# A Nanobody Against the Hydrophobic Face of a DUF4143 Protein

Let's begin with a tryptophan. It is the only one in our target sequence, from a DUF4143 domain-containing protein of Bacteroidota, and it sits on a helix amid leucines and aromatic rings, with polar residues around the rim. Our binder is a nanobody. Every structure and binding effect you will meet here is predicted by computation, and none is measured at the bench.

Here is the target: MQSSAEVDILYPHQGIVIPIEIKSGSTGSLKSLHQFIDVSDHPYAIRMYAGKFNLERAMTPGKKPYLLLNLPYYLGTLLPLYAEWLITQKL

And here is the starting nanobody: QVQLVESGGGLVQPGGSLRLSCAASRSISDFEFVGWYRQAPGKERESVASHFVFDIIYYADSVKGRFTISRDNAKNTVYLQMNSLKPEDTAVYYCTTTGGDRRGRSWGQGTQVTVSS

The two are predicted to dock like this:
Amino acid sequence: MQSSAEVDILYPHQGIVIPIEIKSGSTGSLKSLHQFIDVSDHPYAIRMYAGKFNLERAMTPGKKPYLLLNLPYYLGTLLPLYAEWLITQKL
Amino acid sequence: QVQLVESGGGLVQPGGSLRLSCAASRSISDFEFVGWYRQAPGKERESVASHFVFDIIYYADSVKGRFTISRDNAKNTVYLQMNSLKPEDTAVYYCTTTGGDRRGRSWGQGTQVTVSS
């Protein structure tokens, strides 16, 4: 039903599933992540990449607003901390 | 766990300033996260300012440029400097931490900030 099989990680956290994309650079397609968010009942997503820490207010091509946490790779072992923090953020 | 006690709240005019303090019962130098949240009547608790390891700091858009989180490890205290206060900043402000002695998140009891003419 969902296209979630193309998202790199499906991270269960406190009753929701947060889609996580892992990119080799600071750019790249978020198509699978957007497809997941379009059918999700929550607005939270994570991109792990080689850029700076940043919480971004983003929009899917379907015009659904969401929160994208851009998480540098060197913080990856702290993912549970950042996920817990992320779900307290508001659009 | 760690005990957190907020202070410094009060009644202030629009445009005024307050500094909130959060005293911790133990050293804060090894905390992975310290932060300030607020909750206005009838609203959900929201993050205001966050200070993670490696000096990564995040502010909610509504307070950027007006609020500053800082910490004094020698005094085991976290601060929130609030400038250019607006009525919309009226809320109970909570200090919170994660890390230090274990997995759970610790919260203070809160301090009321009221911005009113």
């Amino acid at each position: 039903m969902q296209s979630s099989a193309e998202v790199d990680i499906l991270y269960p956290h406190q009753g929701i599933v947060i889609p996580i994309e892992i990119k080799s650079g600071s750019t790249g397609s978020l198509k699978s992540l957007h497809q997941f968010i379009d059918v999700s009942d929550h607005p939270y997503a994570i991109r792990m990449y080689a850029g700076k820490f940043n919480l971004e207010r983003a929009m899917t091509p379907g015009k659904k607003p969401y929160l994208l946490l851009n998480l540098p790779y060197y913080l990856g072992t702290l993912l549970p901390l950042y996920a817990e923090w992320l779900i307290t953020q508001k659009l | 766990q760690v005990q957190l006690v907020e202070s410094g709240g009060g009644l202030v005019q629009p445009g005024g300033s307050l500094r909130l303090s959060c005293a911790a019962s133990r050293s804060i130098s090894d905390f992975e996260f310290v932060g300030w949240y607020r909750q206005a009547p009838g609203k959900e608790r929201e993050s205001v300012a966050s200070h993670f390891v490696f000096d990564i700091i995040y502010y909610a858009d509504s307070v950027k440029g007006r609020f500053t989180i800082s910490r004094d490890n020698a005094k085991n205290t976290v601060y929130l400097q609030m400038n250019s206060l607006k009525p919309e900043d009226t809320a109970v402000y909570y200090c919170t931490t994660t890390g230090g002695d274990r997995r759970g998140r610790s919260w203070g009891q809160g301090t009321q900030v009221t911005v009113s003419s």

Numbering runs sequentially along each chain, without an antibody scheme, and our tryptophan is W85. The binder surrounds it with F33 from CDR1 and S50, F52 and Y58 from CDR2, while CDR3 meets target L81 and E84. Each mutant is built on the running best and compared with it.

## Around the tryptophan

We start in CDR2 with F52->L + Y58->F, and predicted binding is far weaker. Binder F52 originally lies against target L81, Y82 and W85, and Y58 against target L55 and W85. The swaps remove an aromatic ring and a hydroxyl. The mutant cannot be placed reliably on the target, so we cannot tell which loss matters.

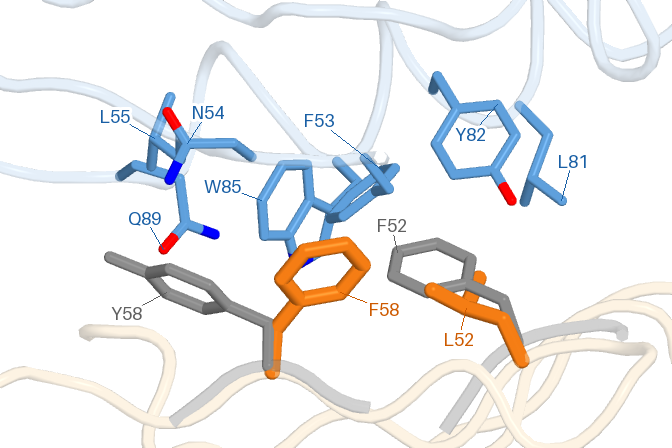
F52->L + Y58->F is laid onto the earlier pose near target L55, L81, Y82 and W85, with old side chains gray, new ones orange and target residues blue. Each close-up shows one of several predicted models, with close polar atoms joined by dashes; the discussion ignores those that don't recur across predictions.

Next comes F33->L + T98->L, in CDR1 and CDR3, which ranks better. Binder L33 keeps the contact with target W85 but gives up L81. Binder L98 touches target L81, as threonine does, and also reaches E84, although binder R105 loses its salt bridge to that glutamate. Elsewhere, binder E32 picks up target L81, and binder F52 picks up target F53. The leucines may fit the helix better as a pair, and both go into the running best.

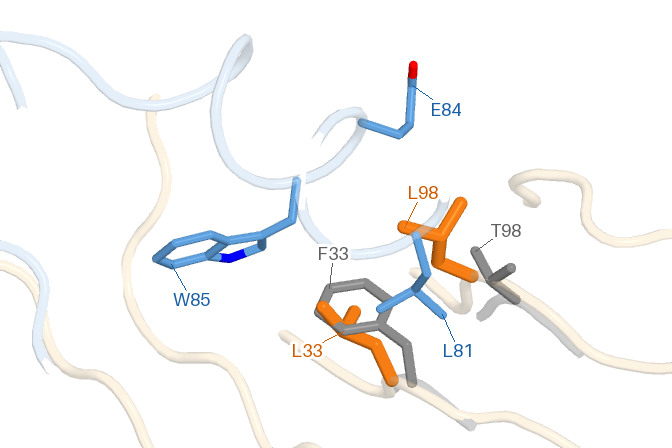
F33->L + T98->L is shown beside target L81, E84 and W85.

Now take Y58->Q alone. It is expected to reduce affinity sharply. The tyrosine covers target L55 and W85, whereas the glutamine mutant has no dependable pose. Glutamine can still make hydrogen bonds, but a flexible amide is probably a poor substitute for a broad ring on this greasy surface.

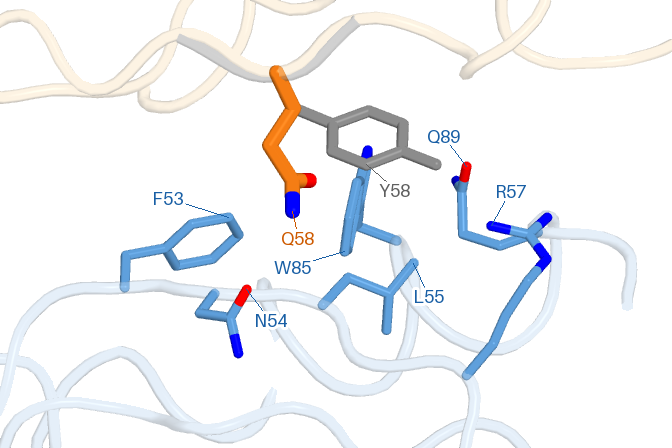
Y58->Q is laid onto the earlier pose, near target L55, R57 and W85.

With F54->Y + L98->T, the design ranks far worse. In the running best, binder F54 in CDR2 rests on target Y74 and L75, and L98 on target L81 and E84. One swap adds a hydroxyl and the other restores a shorter, more polar side chain. No trustworthy pose emerges, and this mutant cannot separate their effects.

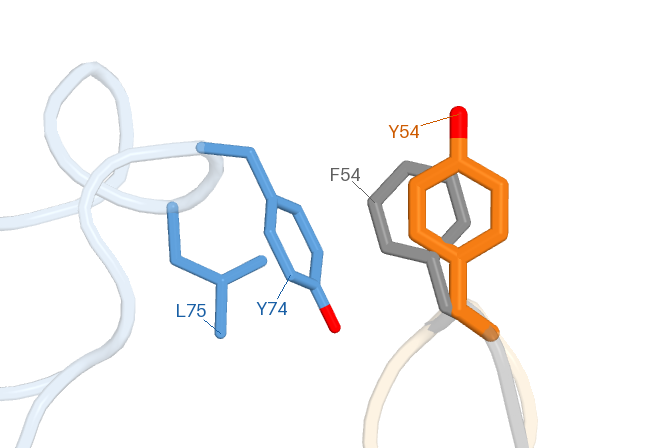
F54->Y is laid onto the earlier pose beside target Y74 and L75.

What about V53->M, in CDR2? Predicted binding is essentially unchanged. Valine only grazes target L78 and Y82, and the longer methionine only grazes L78. The position seems peripheral, and the running best keeps valine.

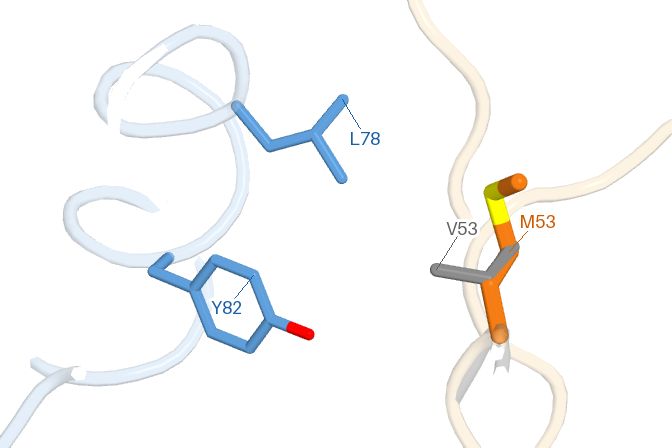
V53->M appears with target L78 and Y82.

The mutant E32->Y + Y58->E is expected to be a far weaker binder. Beforehand, binder E32 in CDR1 leans on target L81 and Y58 on target L55 and W85; afterwards, the placement is too uncertain to read. A carboxylate is costly to bury against hydrocarbon, which makes position 58 a plausible cause, though the bulky new Y32 may contribute.

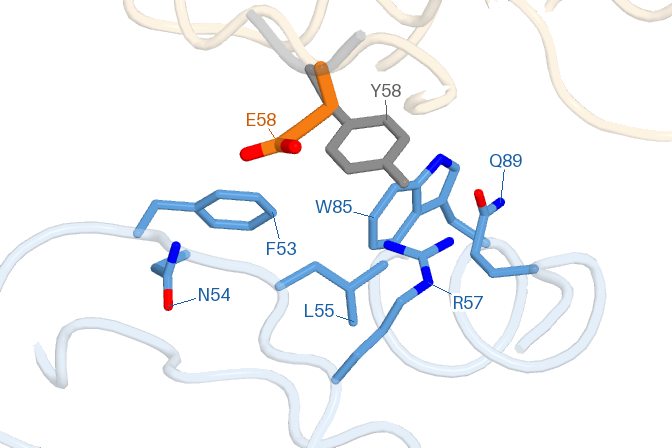
Y58->E is shown among target F53, L55, R57 and W85.

## Along the helix and its neighboring loop

Here is L33->G + L98->A, and it ranks far worse. The leucines together cover target L81, E84 and W85, while neither small replacement holds a lasting contact. The binder shifts, its S47 loses a hydrogen bond to target Q89, and its S50 stops packing against W85. Bulk at one or both positions apparently helps seat the wider interface.

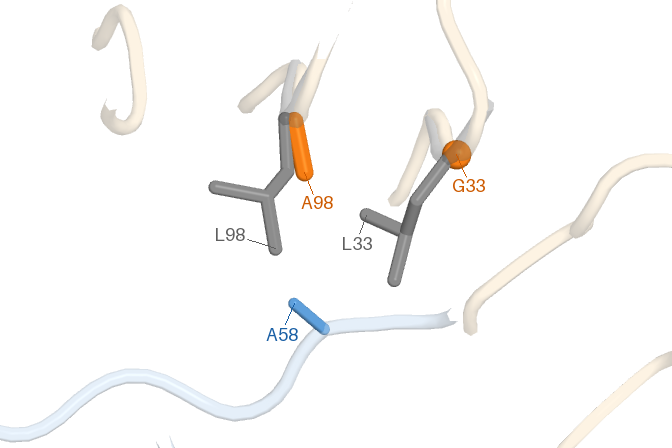
L33->G + L98->A is shown with target A58, the old binder laid onto the new pose.

For I56->E + L98->F, predicted binding is weaker. In CDR2, glutamate keeps isoleucine's contacts with target F53 and L75 and adds a hydrogen bond to target Y74. Phenylalanine still meets target L81 and E84, and binder F54 gains target L78. So the contacts alone don't explain the result. Partly burying a charge could be the cost, as could fitting a rigid ring against the helix.

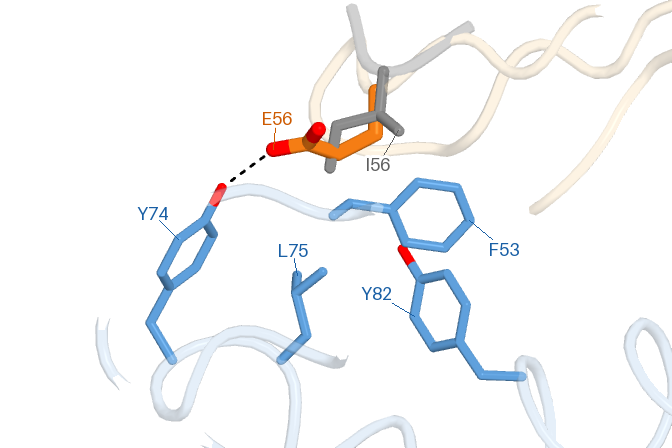
I56->E sits beside target F53, Y74 and L75.

Then we have G100->A in CDR3, which is expected to enhance affinity. Glycine makes no consistent contact, while alanine brushes target L78, P80 and L81. The neighbors change too: binder R102 now hydrogen-bonds to target H13 and lies against H13 and P80, while binder L98 lets go of L81. Alanine restricts the backbone more than glycine, so it may work by shaping the loop. We carry A100 forward.

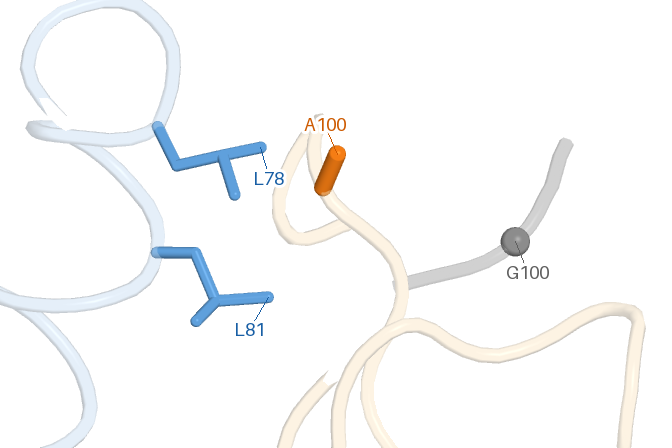
G100->A is shown near target L78 and L81, with the old binder laid onto the new pose.

On that background, F54->Y + R102->G is predicted to bind better. Tyrosine holds the same target residues as phenylalanine, Y74 and L75. Glycine gives up arginine's hydrogen bond to target H13 and its packing against H13, P80 and E84, and merely skims the helix. But listen to what happens at target L81: binder F52 leaves it, binder L33 and L98 return to it, and A100 forms a backbone-to-backbone hydrogen bond with it. Perhaps glycine lets CDR3 settle closer, although we cannot credit either swap alone. Both join the running best.

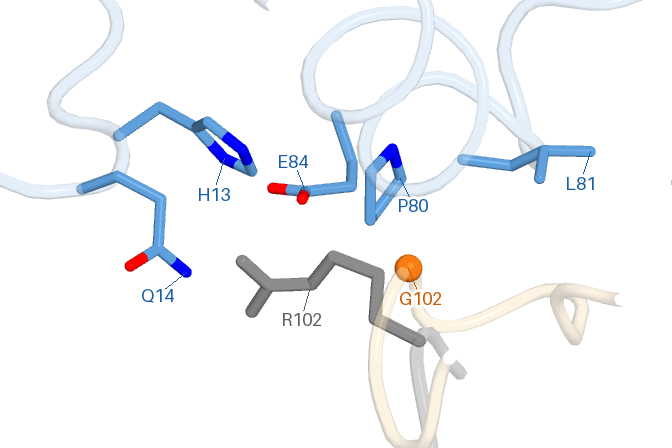
R102->G appears with target H13, P80, L81 and E84.

Staying in CDR3, L98->F + R105->K ranks worse. The ring keeps target L81 and E84 and extends to W85. Arginine at 105 only flanks target E84, W85 and T88, and lysine stays just as loosely beside E84 and T88. The contacts offer no clear cause, but notice that both mutants carrying F98 fall behind.

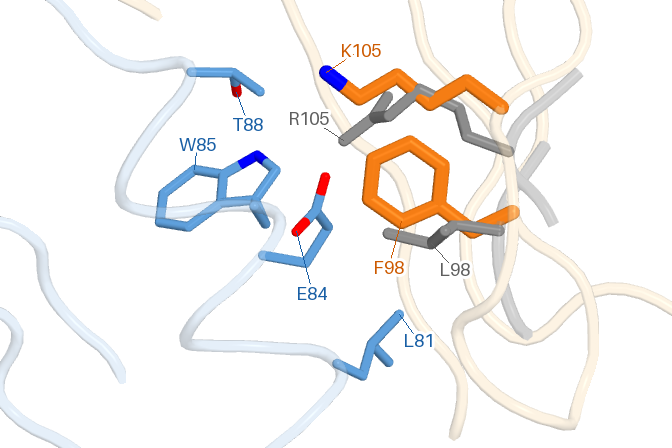
L98->F + R105->K is shown against target L81, E84, W85 and T88.

Now L98->T by itself: predicted binding is far weaker. Threonine still touches target L81 but no longer reaches E84. The backbone bond from binder A100 to L81 disappears, as does the salt bridge from binder D61 to target R57. With the swap isolated, we can say that leucine matters in this design, probably because its longer nonpolar side chain braces CDR3 on the helix.

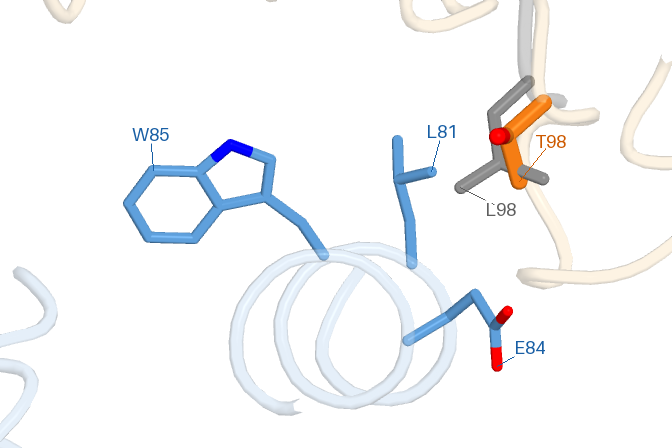
L98->T is drawn with target L81, E84 and W85.

## Across the CDR loops

Back in CDR2, D55->G ranks about the same. Neither aspartate nor glycine stays in touch with the target, which may be why removing the charge matters so little. The running best retains D55.

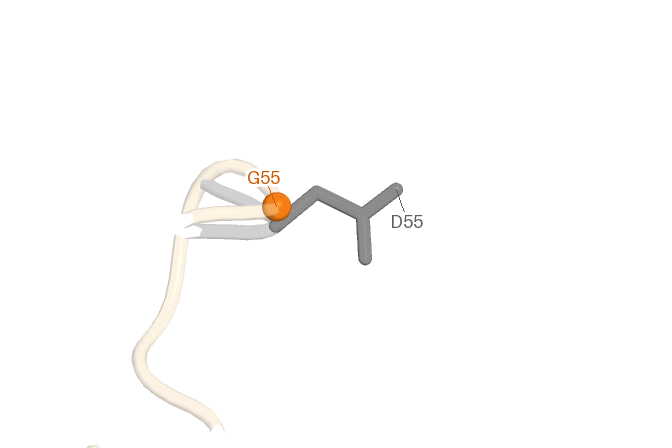
D55->G is shown with no target residue near enough to draw.

Combine V53->L + Y58->I, and the expected affinity falls steeply. Position 53 just brushes target L78 either way. Isoleucine at 58 keeps target W85 but trades L55 for F53. Binder F52 regains target L81, yet I56 loses target L75, and both the L98 packing and the A100 backbone bond to L81 go. A compact, branched residue may be unable to span the surface as tyrosine does, though the swap at 53 could share the blame.

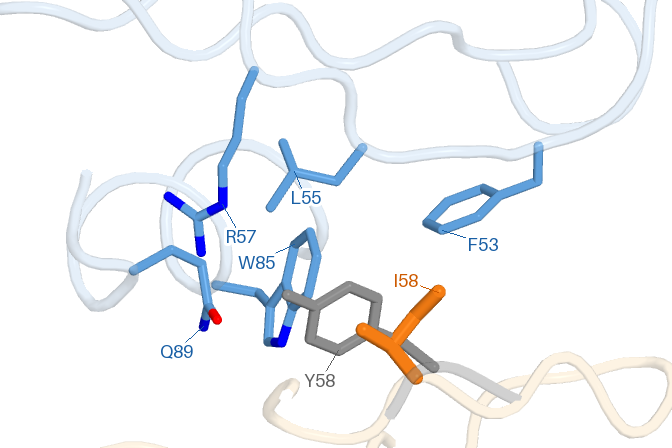
Y58->I appears among target F53, L55 and W85.

The pair Y54->V + L98->V is predicted to bind far worse. Where tyrosine rests on target Y74 and L75, valine hardly reaches L75 and Y82. Valine at 98 keeps target L81 but loses E84, and the A100 backbone bond breaks, much as with the similarly shaped threonine. Binder E32 and F52 gain target L81, and R105 recovers its salt bridge to E84, but these gains apparently cannot make up for the shorter side chains.

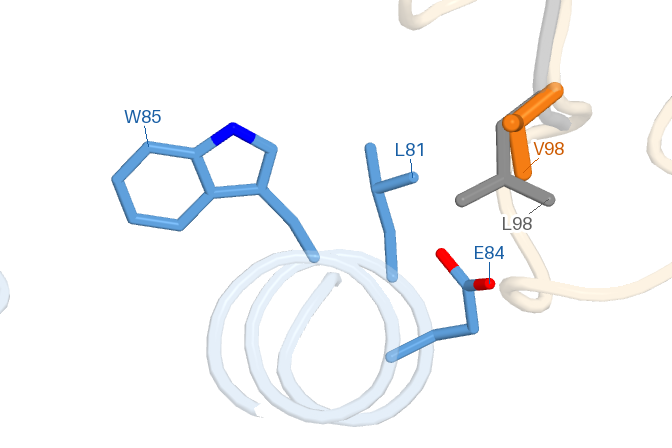
L98->V is shown next to target L81, E84 and W85.

With E32->N + F52->Y, we expect a far weaker binder. In the running best, E32 lightly touches target L78 and L81, and F52 nests among target F53, Y82 and W85. The mutant adopts a different pose. Its N32 hydrogen-bonds to target Y44 and the backbone of Q89 and L91, while its Y52 lies against target P43 and K64, hydrogen-bonding to the lysine. The original hydrophobic niche may have no room for a hydroxyl, but that swap is not tested alone.

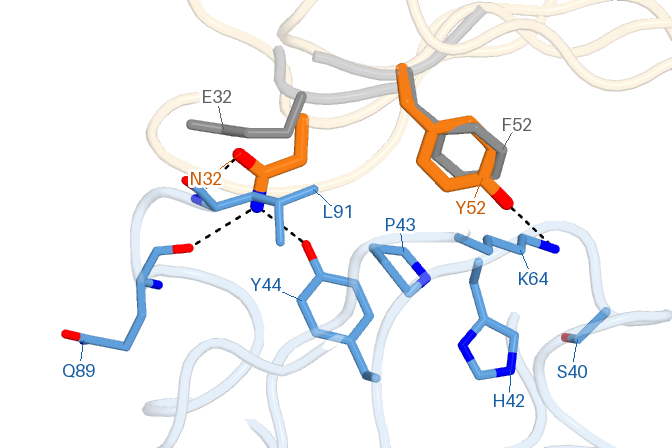
E32->N + F52->Y is shown near target P43, Y44, K64, Q89 and L91, with the old binder laid onto the new pose.

Consider L33->G + G102->R, which ranks far worse. Glycine at 33 loses leucine's hold on target L81 and W85. At 102, glycine skims target P80, L81 and E84, while arginine only grazes E84 and does not recover H13. Binder S50, Y54 and L98 also lose their packing against target W85, Y74 and L81, respectively. Both mutants with G33 thus loosen contacts elsewhere, which suggests a supporting role for leucine, although each carries another swap.

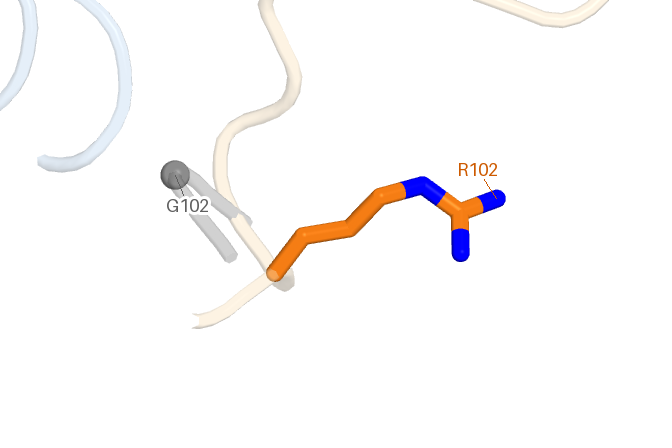
G102->R is shown with the old binder laid onto the new pose and no target residue close enough to draw.

## The whole interface

The overall best is the starting nanobody with F33->L + F54->Y + T98->L + G100->A + R102->G. It is predicted to bind far better than the start, and its interface is modelled with confidence.

Here is its sequence: QVQLVESGGGLVQPGGSLRLSCAASRSISDFELVGWYRQAPGKERESVASHFVYDIIYYADSVKGRFTISRDNAKNTVYLQMNSLKPEDTAVYYCTTLGADGRGRSWGQGTQVTVSS

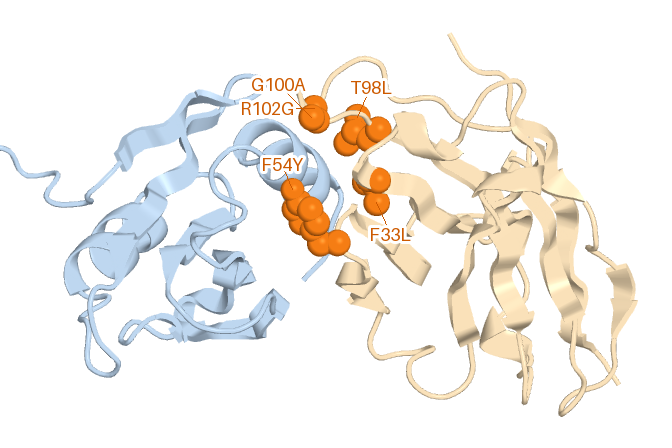
The whole final complex is shown with the target pale blue, the binder pale orange and the side chains that differ from the start as orange spheres.

So what does this target want? The predictions favor a fitted hydrophobic cover over its L81 and W85. On the binder, that means leucine at 33 against both residues and leucine at 98 against L81 and E84. They also favor alanine at 100, whose backbone bonds to L81 in the design that adds Y54 and G102.

In CDR2, they favor phenylalanine at 52 among target F53, Y82 and W85, an aromatic ring at 54 over target Y74 and L75, nonpolar isoleucine at 56, and tyrosine at 58 across target L55 and W85. Binder S50 adds a hydrogen bond to the tryptophan. At the rim, framework Y37 and S47 supply hydrogen bonds in the region of target T88 and Q89, while binder E44 and D61 form salt bridges with target K90 and R57. These polar residues are never swapped, so their importance is untested. Binder positions 53 and 55 each tolerate a single swap with little predicted effect.

The predictions argue most directly against glutamine at 58 and threonine at 98. From paired swaps, they also discourage other replacements of Y58, a small residue or phenylalanine at 98, glycine at 33, leucine or tyrosine at 52, valine at 54 and a negative charge at 56. Around this tryptophan, they favor side chains of fitting size and shape over those that simply add a contact.